User: The target is ribosome-binding factor A from the Parcubacteria group: MKERRRERLASFIREELPDFFKQEFDVLVNVLISILHIEITESGARTDVFVSVFPDDHKEQVAKALKMRENKAAHFLRSRLRSKYAPAVRFHVR
The starting design is a 65-residue minibinder: SESYIPFNERFMRRPLEHPSAKIVRGLRAHLRHVIRLGADPEVIRALRSFYLRVRRRYRELRAAQ

The predicted pose of the binder on its target:
Amino acid sequence: MKERRRERLASFIREELPDFFKQEFDVLVNVLISILHIEITESGARTDVFVSVFPDDHKEQVAKALKMRENKAAHFLRSRLRSKYAPAVRFHVR
Amino acid sequence: SESYIPFNERFMRRPLEHPSAKIVRGLRAHLRHVIRLGADPEVIRALRSFYLRVRRRYRELRAAQ
Repeated sequence: MKERRRERLASFIREELPDFFKQEFDVLVNVLISILHIEITESGARTDVFVSVFPDDHKEQVAKALKMRENKAAHFLRSRLRSKYAPAVRFHVR
Repeated sequence: SESYIPFNERFMRRPLEHPSAKIVRGLRAHLRHVIRLGADPEVIRALRSFYLRVRRRYRELRAAQ
């Protein structure tokens, strides 16, 4: 994948993925999930999303919930991209 | 723009309306953590802005004591 296209895809994902978090974690009160940065593999096959969670005592709960939703996140992004091909998503809580 | 879970009033309402000293300290520590992790500048700016709003609200409530 060309570097310019990869950068545009990362920017798009950064702008769109918060809606996914809002959709999936609407019941969480006083919890902040922040996208620290996004890395897309050179092939474009995988997107690694690095997040932080505040406060810390929700970190494990959110990490587990995000892990369970990786496929759903990929489908969400594919729909927003209107693309036949969207990368797999992997969440990493730091 | 914001790169994390959206600030909606329901999600972050209590920290903005009735911040405690614990929440202010915790959010400051979290901001430092995010900076050390090398988060994108727009993420740091958004989180810092949020922290400052919460801290300002806390100081206002304390002053009105």
Where do they meet?

Expert: The site centres on target strand residues L32 to H37 and S52 to F54, with N30, R14 and R94 around them. The binder meets it with an N-terminal loop, three helices and the loop between helices 2 and 3. All structures and outcomes here are computed predictions, unsupported by any experiment.

User: With the starting design as the baseline, what does Y4→Q + I23→M + H30→L do?

Expert: It ranks worse. In the baseline, binder loop residue Y4 rests on target S34. In helix 2, I23 grazes target F54, while H30 hydrogen-bonds to target S52 and lies against V53 and F54. Leucine cannot make that bond, which may matter, but the variant has no reliable pose to inspect.

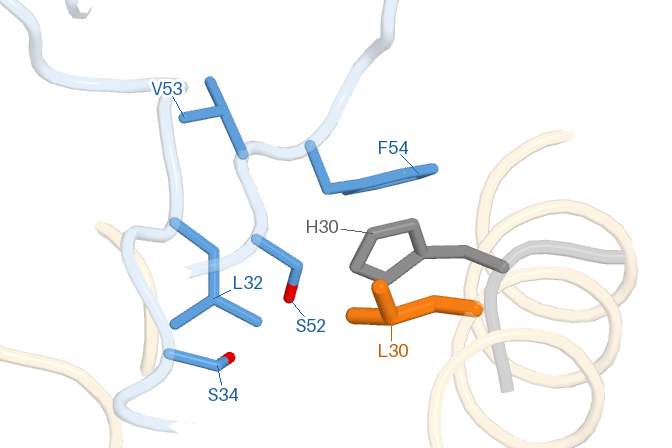
H30→L is shown with the old side chain gray, the new one orange and target residues, including S52, V53 and F54, blue. Here and below, any dashes link polar atoms that lie close in one sampled model; the text counts only contacts that most of the models share.

User: What about I5→W + I23→V?

Expert: Predicted affinity decreases. The loop tryptophan lies against target L32 and I33, where isoleucine only brushed L32, and binder F11 gains target F54. V23 loses isoleucine's faint contact with that same residue. The mostly added contacts do not explain the loss.

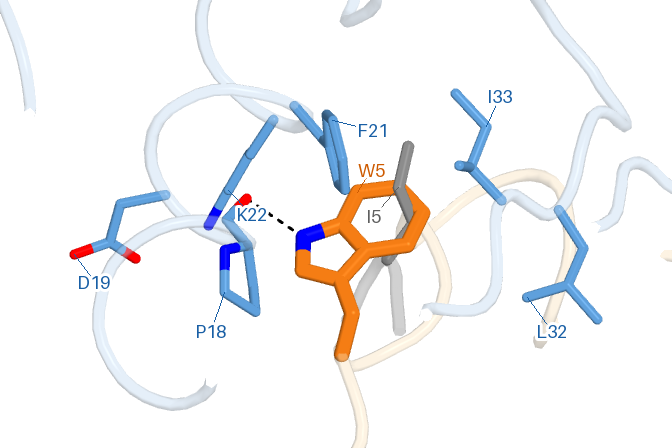
I5→W appears near target F21, L32 and I33, with the old binder overlaid on the new pose.

User: And L27→P + L37→F + V43→I?

Expert: That gives a large predicted loss. Binder L27 and L37 in helix 2 originally meet target F54 and R94 respectively, and V43 in helix 3 meets target I35. The variant cannot be placed reliably. Proline may disrupt helix 2, though its effect is not isolated.

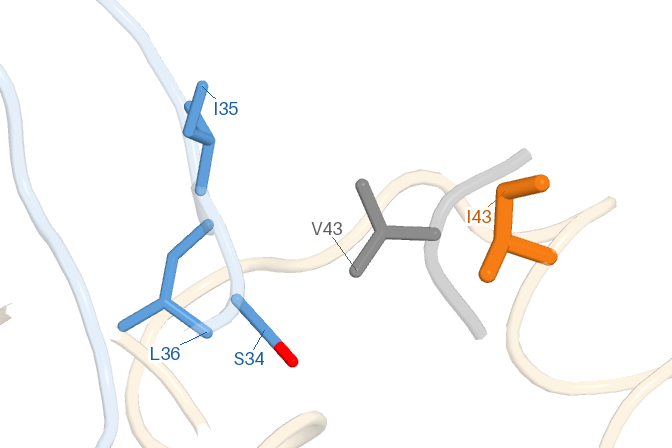
V43→I appears beside target S34, I35 and L36, with the variant overlaid on the earlier pose.

User: How does R10→K + I44→V fare?

Expert: It ranks about the same, so the baseline stays. Binder R10 in helix 1 only skims target D26 and V29, and lysine keeps no lasting contact. Position 44 in helix 3 has none with either side chain, so these conservative changes seem to disturb little.

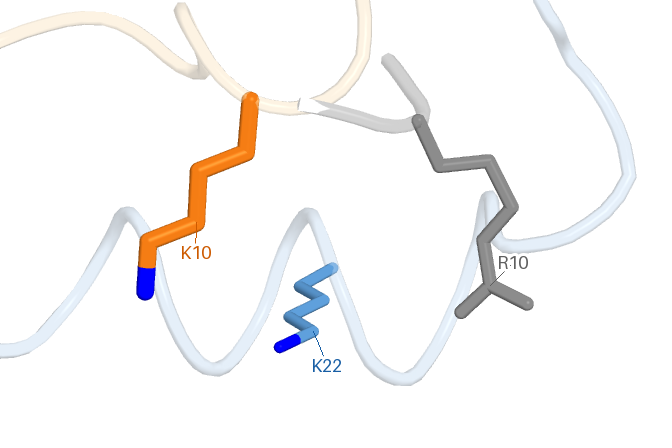
R10→K is shown with target K22, the old binder overlaid on the new pose.

User: What happens with F7→I + R14→A in the binder?

Expert: Predicted affinity is essentially unchanged, and neither change is kept. Loop position 7 trades target L32 for the hydrophobic F25, L28, V31 and I33, while binder P6 picks up L32. In helix 1, alanine retains little of arginine's contact with target N30. Gains and losses may cancel.

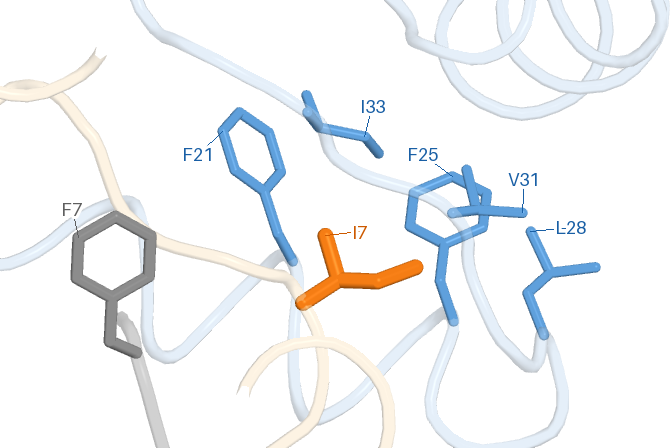
F7→I appears among target F25, L28, V31 and I33, with the old binder overlaid on the new pose.

User: And E2→R + L27→D + A39→I?

Expert: The modelled interaction gets much weaker. Binder E2 has no lasting contact to lose, but L27 covers target F54 and loop residue A39 sits against target L36. A charge beside an aromatic ring, or extra bulk at 39, could be responsible; no trustworthy pose emerges to tell.

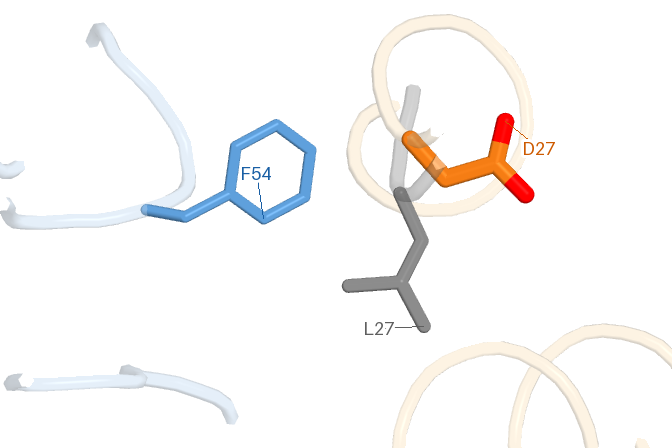
L27→D is shown beside target F54.

User: What does L27→I + H30→Q give?

Expert: It ranks far worse. Both original helix 2 residues lie against target F54, with H30 also bonding to target S52, and the variant's placement is uncertain. Since the changes preserve hydrophobicity at 27 and polarity at 30, this patch probably depends on precise shape.

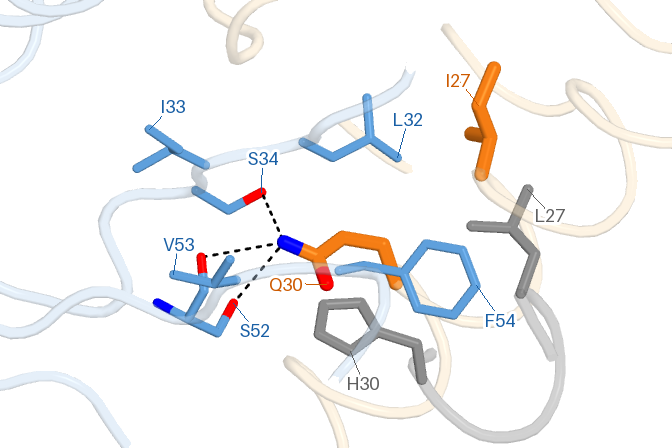
H30→Q and L27→I are shown near target S52, V53 and F54.

User: How about R10→D + L47→R?

Expert: This is a predicted loss. Binder D10 drops arginine's faint contacts. In helix 3, where leucine only grazed target L32, R47 presses against it and hydrogen-bonds to target S34. Binder H30 switches its bond from target S52 to S34, so the new arrangement may displace a more useful one.

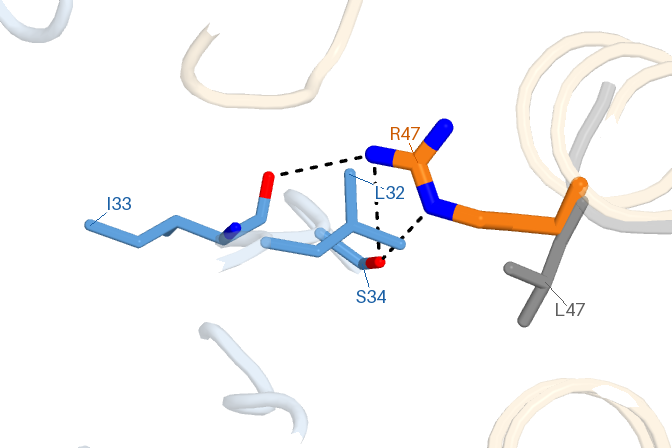
L47→R is shown beside target L32, I33 and S34.

User: And Y4→V + N8→E + E42→Y?

Expert: The variant is inferior by the score. Binder position 4 loses target S34, and loop position 8 swaps a marginal contact with target D26 for one with L32. In helix 3, Y42 leans on target R14, which glutamate only skimmed. Losing the ring at 4 or the negative charge near that arginine could outweigh this packing.

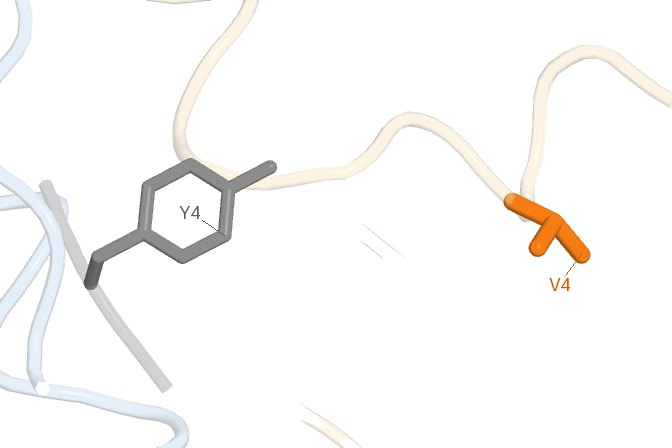
Y4→V is shown with the old binder overlaid on the new pose and no target residue close enough to draw.

User: What about Y4→W + H30→V?

Expert: Predicted affinity falls sharply. The changes replace binder residues that meet target S34 and the S52 to F54 stretch, and no dependable pose results. Every variant so far that replaces H30 shares this problem, which suggests the histidine matters, although it never changes alone.

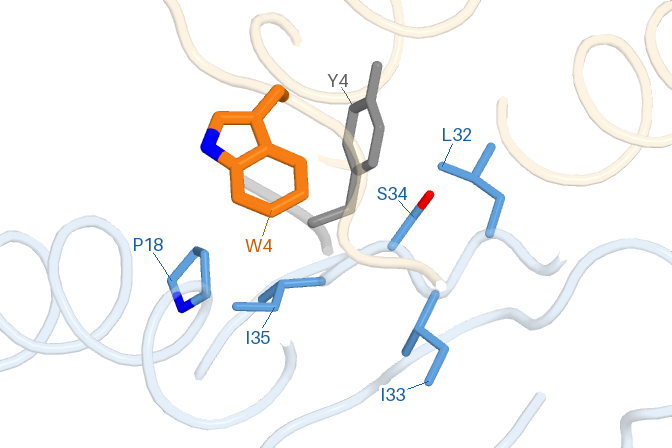
Y4→W appears near target P18, S34 and I35, with the variant overlaid on the earlier pose.

User: How does the binder respond to R14→N + E42→D?

Expert: It ranks worse. Binder position 14 lets go of target N30, and position 42 loses its slight contact with the target's own R14. Both replacements are shorter and may simply fail to reach.

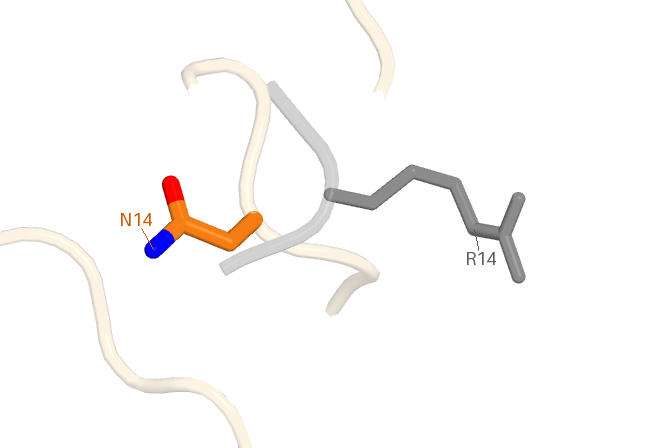
Binder R14→N is shown with the old binder overlaid on the new pose and no target residue within drawing range.

User: And F7→I + H33→Y?

Expert: This is a predicted gain and becomes the baseline. In helix 2, Y33 keeps histidine's hydrogen bond to the backbone of target R94 and adds packing against that residue. Binder I7 only brushes target L32, and H30 loses its packing against target S52. The larger ring alongside arginine is a plausible cause, since F7→I brings no gain in its earlier pairing, but neither change is isolated.

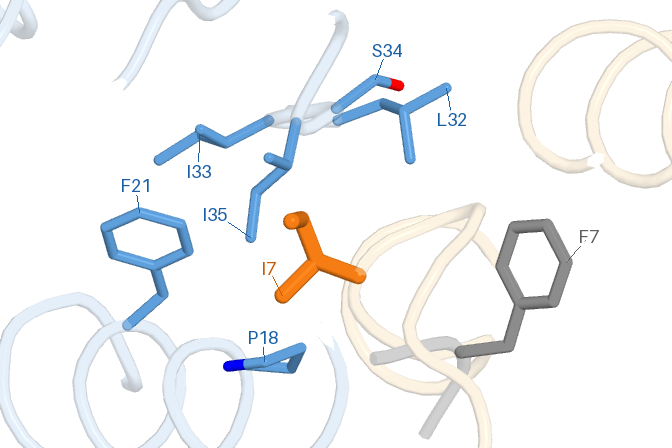
F7→I appears near target F21, L32 and I33, with the old binder overlaid on the new pose.

User: What does I5→Y + P6→L + N8→G do to that baseline?

Expert: The modelled interaction gets stronger, and all three loop changes are carried forward. The contacts do not show why. Binder position 5 has no stable partner before or after, position 6 loses a light touch on target L32, and position 8 goes from grazing target K22 to grazing L32 and I33. Removing proline and adding glycine might let the loop rearrange.

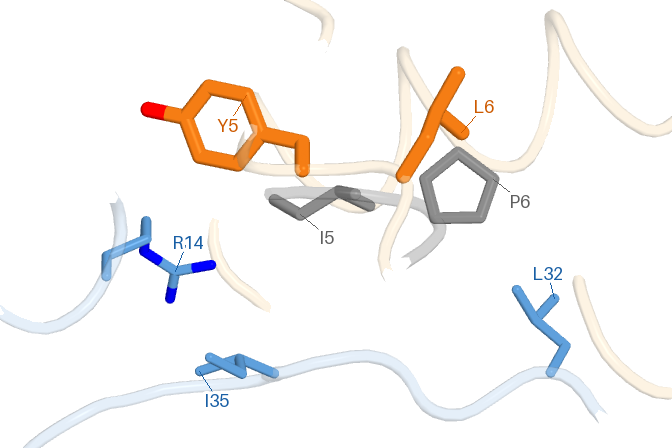
P6→L and I5→Y are shown with target R14, L32 and I35.

User: What about Y4→K + P15→L?

Expert: Predicted affinity increases greatly, making this the baseline. Binder Y4 has no stable contact by this stage, whereas K4 forms a salt bridge with target E15 and lies against P18. In helix 1, position 15 moves from skimming target N30 to skimming F54.

The pose also shifts. Binder Y5 gains target P18 and a backbone hydrogen bond with I35, and binder L6 settles on target S34. Lysine's attraction to the glutamate may help align the loop along the target strand, though replacing P15 could also permit the shift.

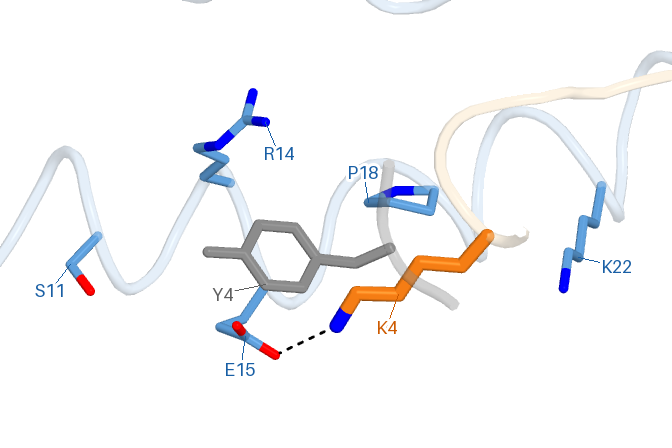
Y4→K is shown near target R14, E15 and P18.

User: And L6→M + I7→W?

Expert: It ranks worse than the new baseline. Binder position 6 moves from target S34 to L32. W7 keeps isoleucine's contacts with target F21 and I33, including the backbone bond to I33, but exchanges I35 for K22. Binder K4 and Y5 both lose target P18, suggesting that the new side chains pull the loop out of place.

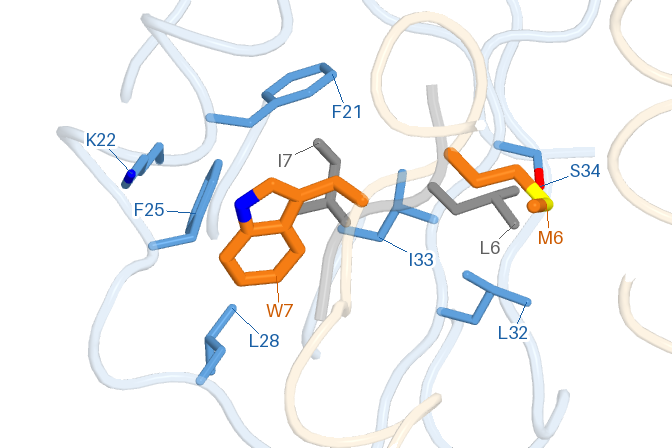
I7→W and L6→M are shown near target F21, K22, L32, I33 and S34.

User: How does Y5→L + I7→Y + E42→Y compare?

Expert: The modelled interaction gets weaker. Binder L5 keeps target R14 but loses P18 and I35, backbone bond included. Y7 gives up target I35 while reaching K22 and F25 and bonding to the F25 backbone. The salt bridges from binder E42 to target R14 and binder K4 to target E15 both disappear. These losses probably outweigh the new contacts.

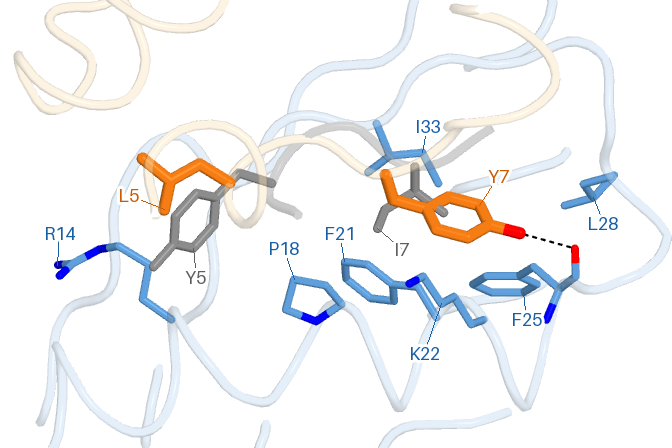
I7→Y and Y5→L are shown near target R14, P18, F21, F25 and I33.

User: What happens with F11→V + F50→N?

Expert: Predicted affinity decreases. Binder F11 in helix 1 spans target V29 to L32 plus F54 and P55, while valine reaches only V29 to V31. In helix 3, N50 loses a faint contact with target L32. Binder M12 also loses target L32, and V43 loses target L36. Removing the two rings likely leaves this hydrophobic surface less well covered.

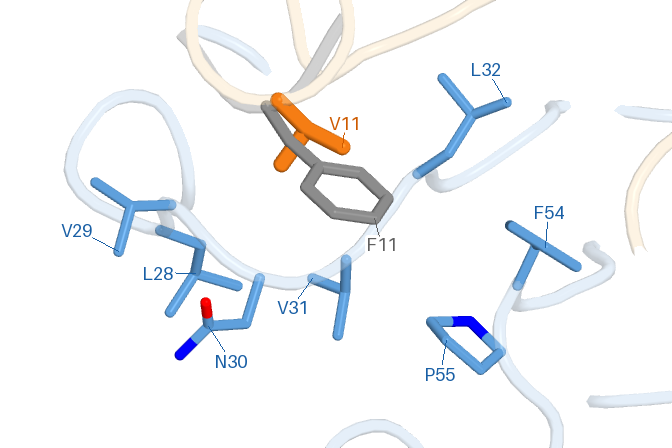
F11→V is shown beside target V29, N30, V31, L32, F54 and P55.

User: And I7→V + G8→D + E42→Q?

Expert: That is a predicted loss. Binder V7 keeps target F21 and the backbone bond to I33, but trades packing against I33 and I35 for P18. D8, like glycine, hardly meets the target, and neutral Q42 loses the salt bridge to target R14. Binder K4 and Y5 lose target P18, and F11 loses target V29. A new salt bridge from binder R10 to target D26 apparently cannot compensate.

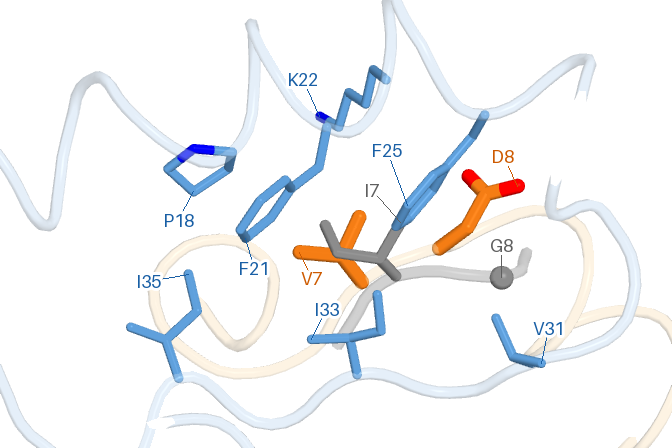
I7→V and G8→D are shown near target P18, F21, V31, I33 and I35.

User: Which design ranks best overall?

Expert: The one carrying Y4→K + I5→Y + P6→L + F7→I + N8→G + P15→L + H33→Y. It ranks far better than the start, and its interface is predicted with confidence.
Its sequence is: SESKYLIGERFMRRLLEHPSAKIVRGLRAHLRYVIRLGADPEVIRALRSFYLRVRRRYRELRAAQ

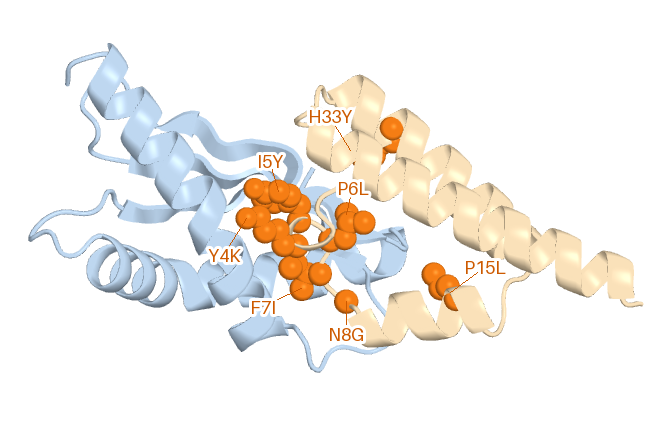
The whole final complex is shown with the target pale blue, the binder pale orange and side chains that differ from the start as orange spheres.

User: What does this target want from a binder?

Expert: The predictions favor backbone pairing with the target strand, from binder I7, Y5 and D40 to target I33, I35 and L36 respectively. Around it they favor complementary charges: a positive residue at 4 for target E15, and acids at 40 and 42 for target R14. Position 5 suits tyrosine against target P18, and position 7 suits isoleucine among target F21, I33 and I35.

They also favor a broad aromatic side chain at binder position 11, leucine at 27 against target F54, histidine at 30 bonding to target S52, and tyrosine at 33 beside target R94. Compact hydrophobic residues at 34, 39 and 43 cover target L36.

Variants rank worse when they replace L27 or H30, shrink F11, shorten or neutralize E42, or make I7 larger or smaller once the loop is paired. Because those changes always come with others, the advice for any single position remains an inference.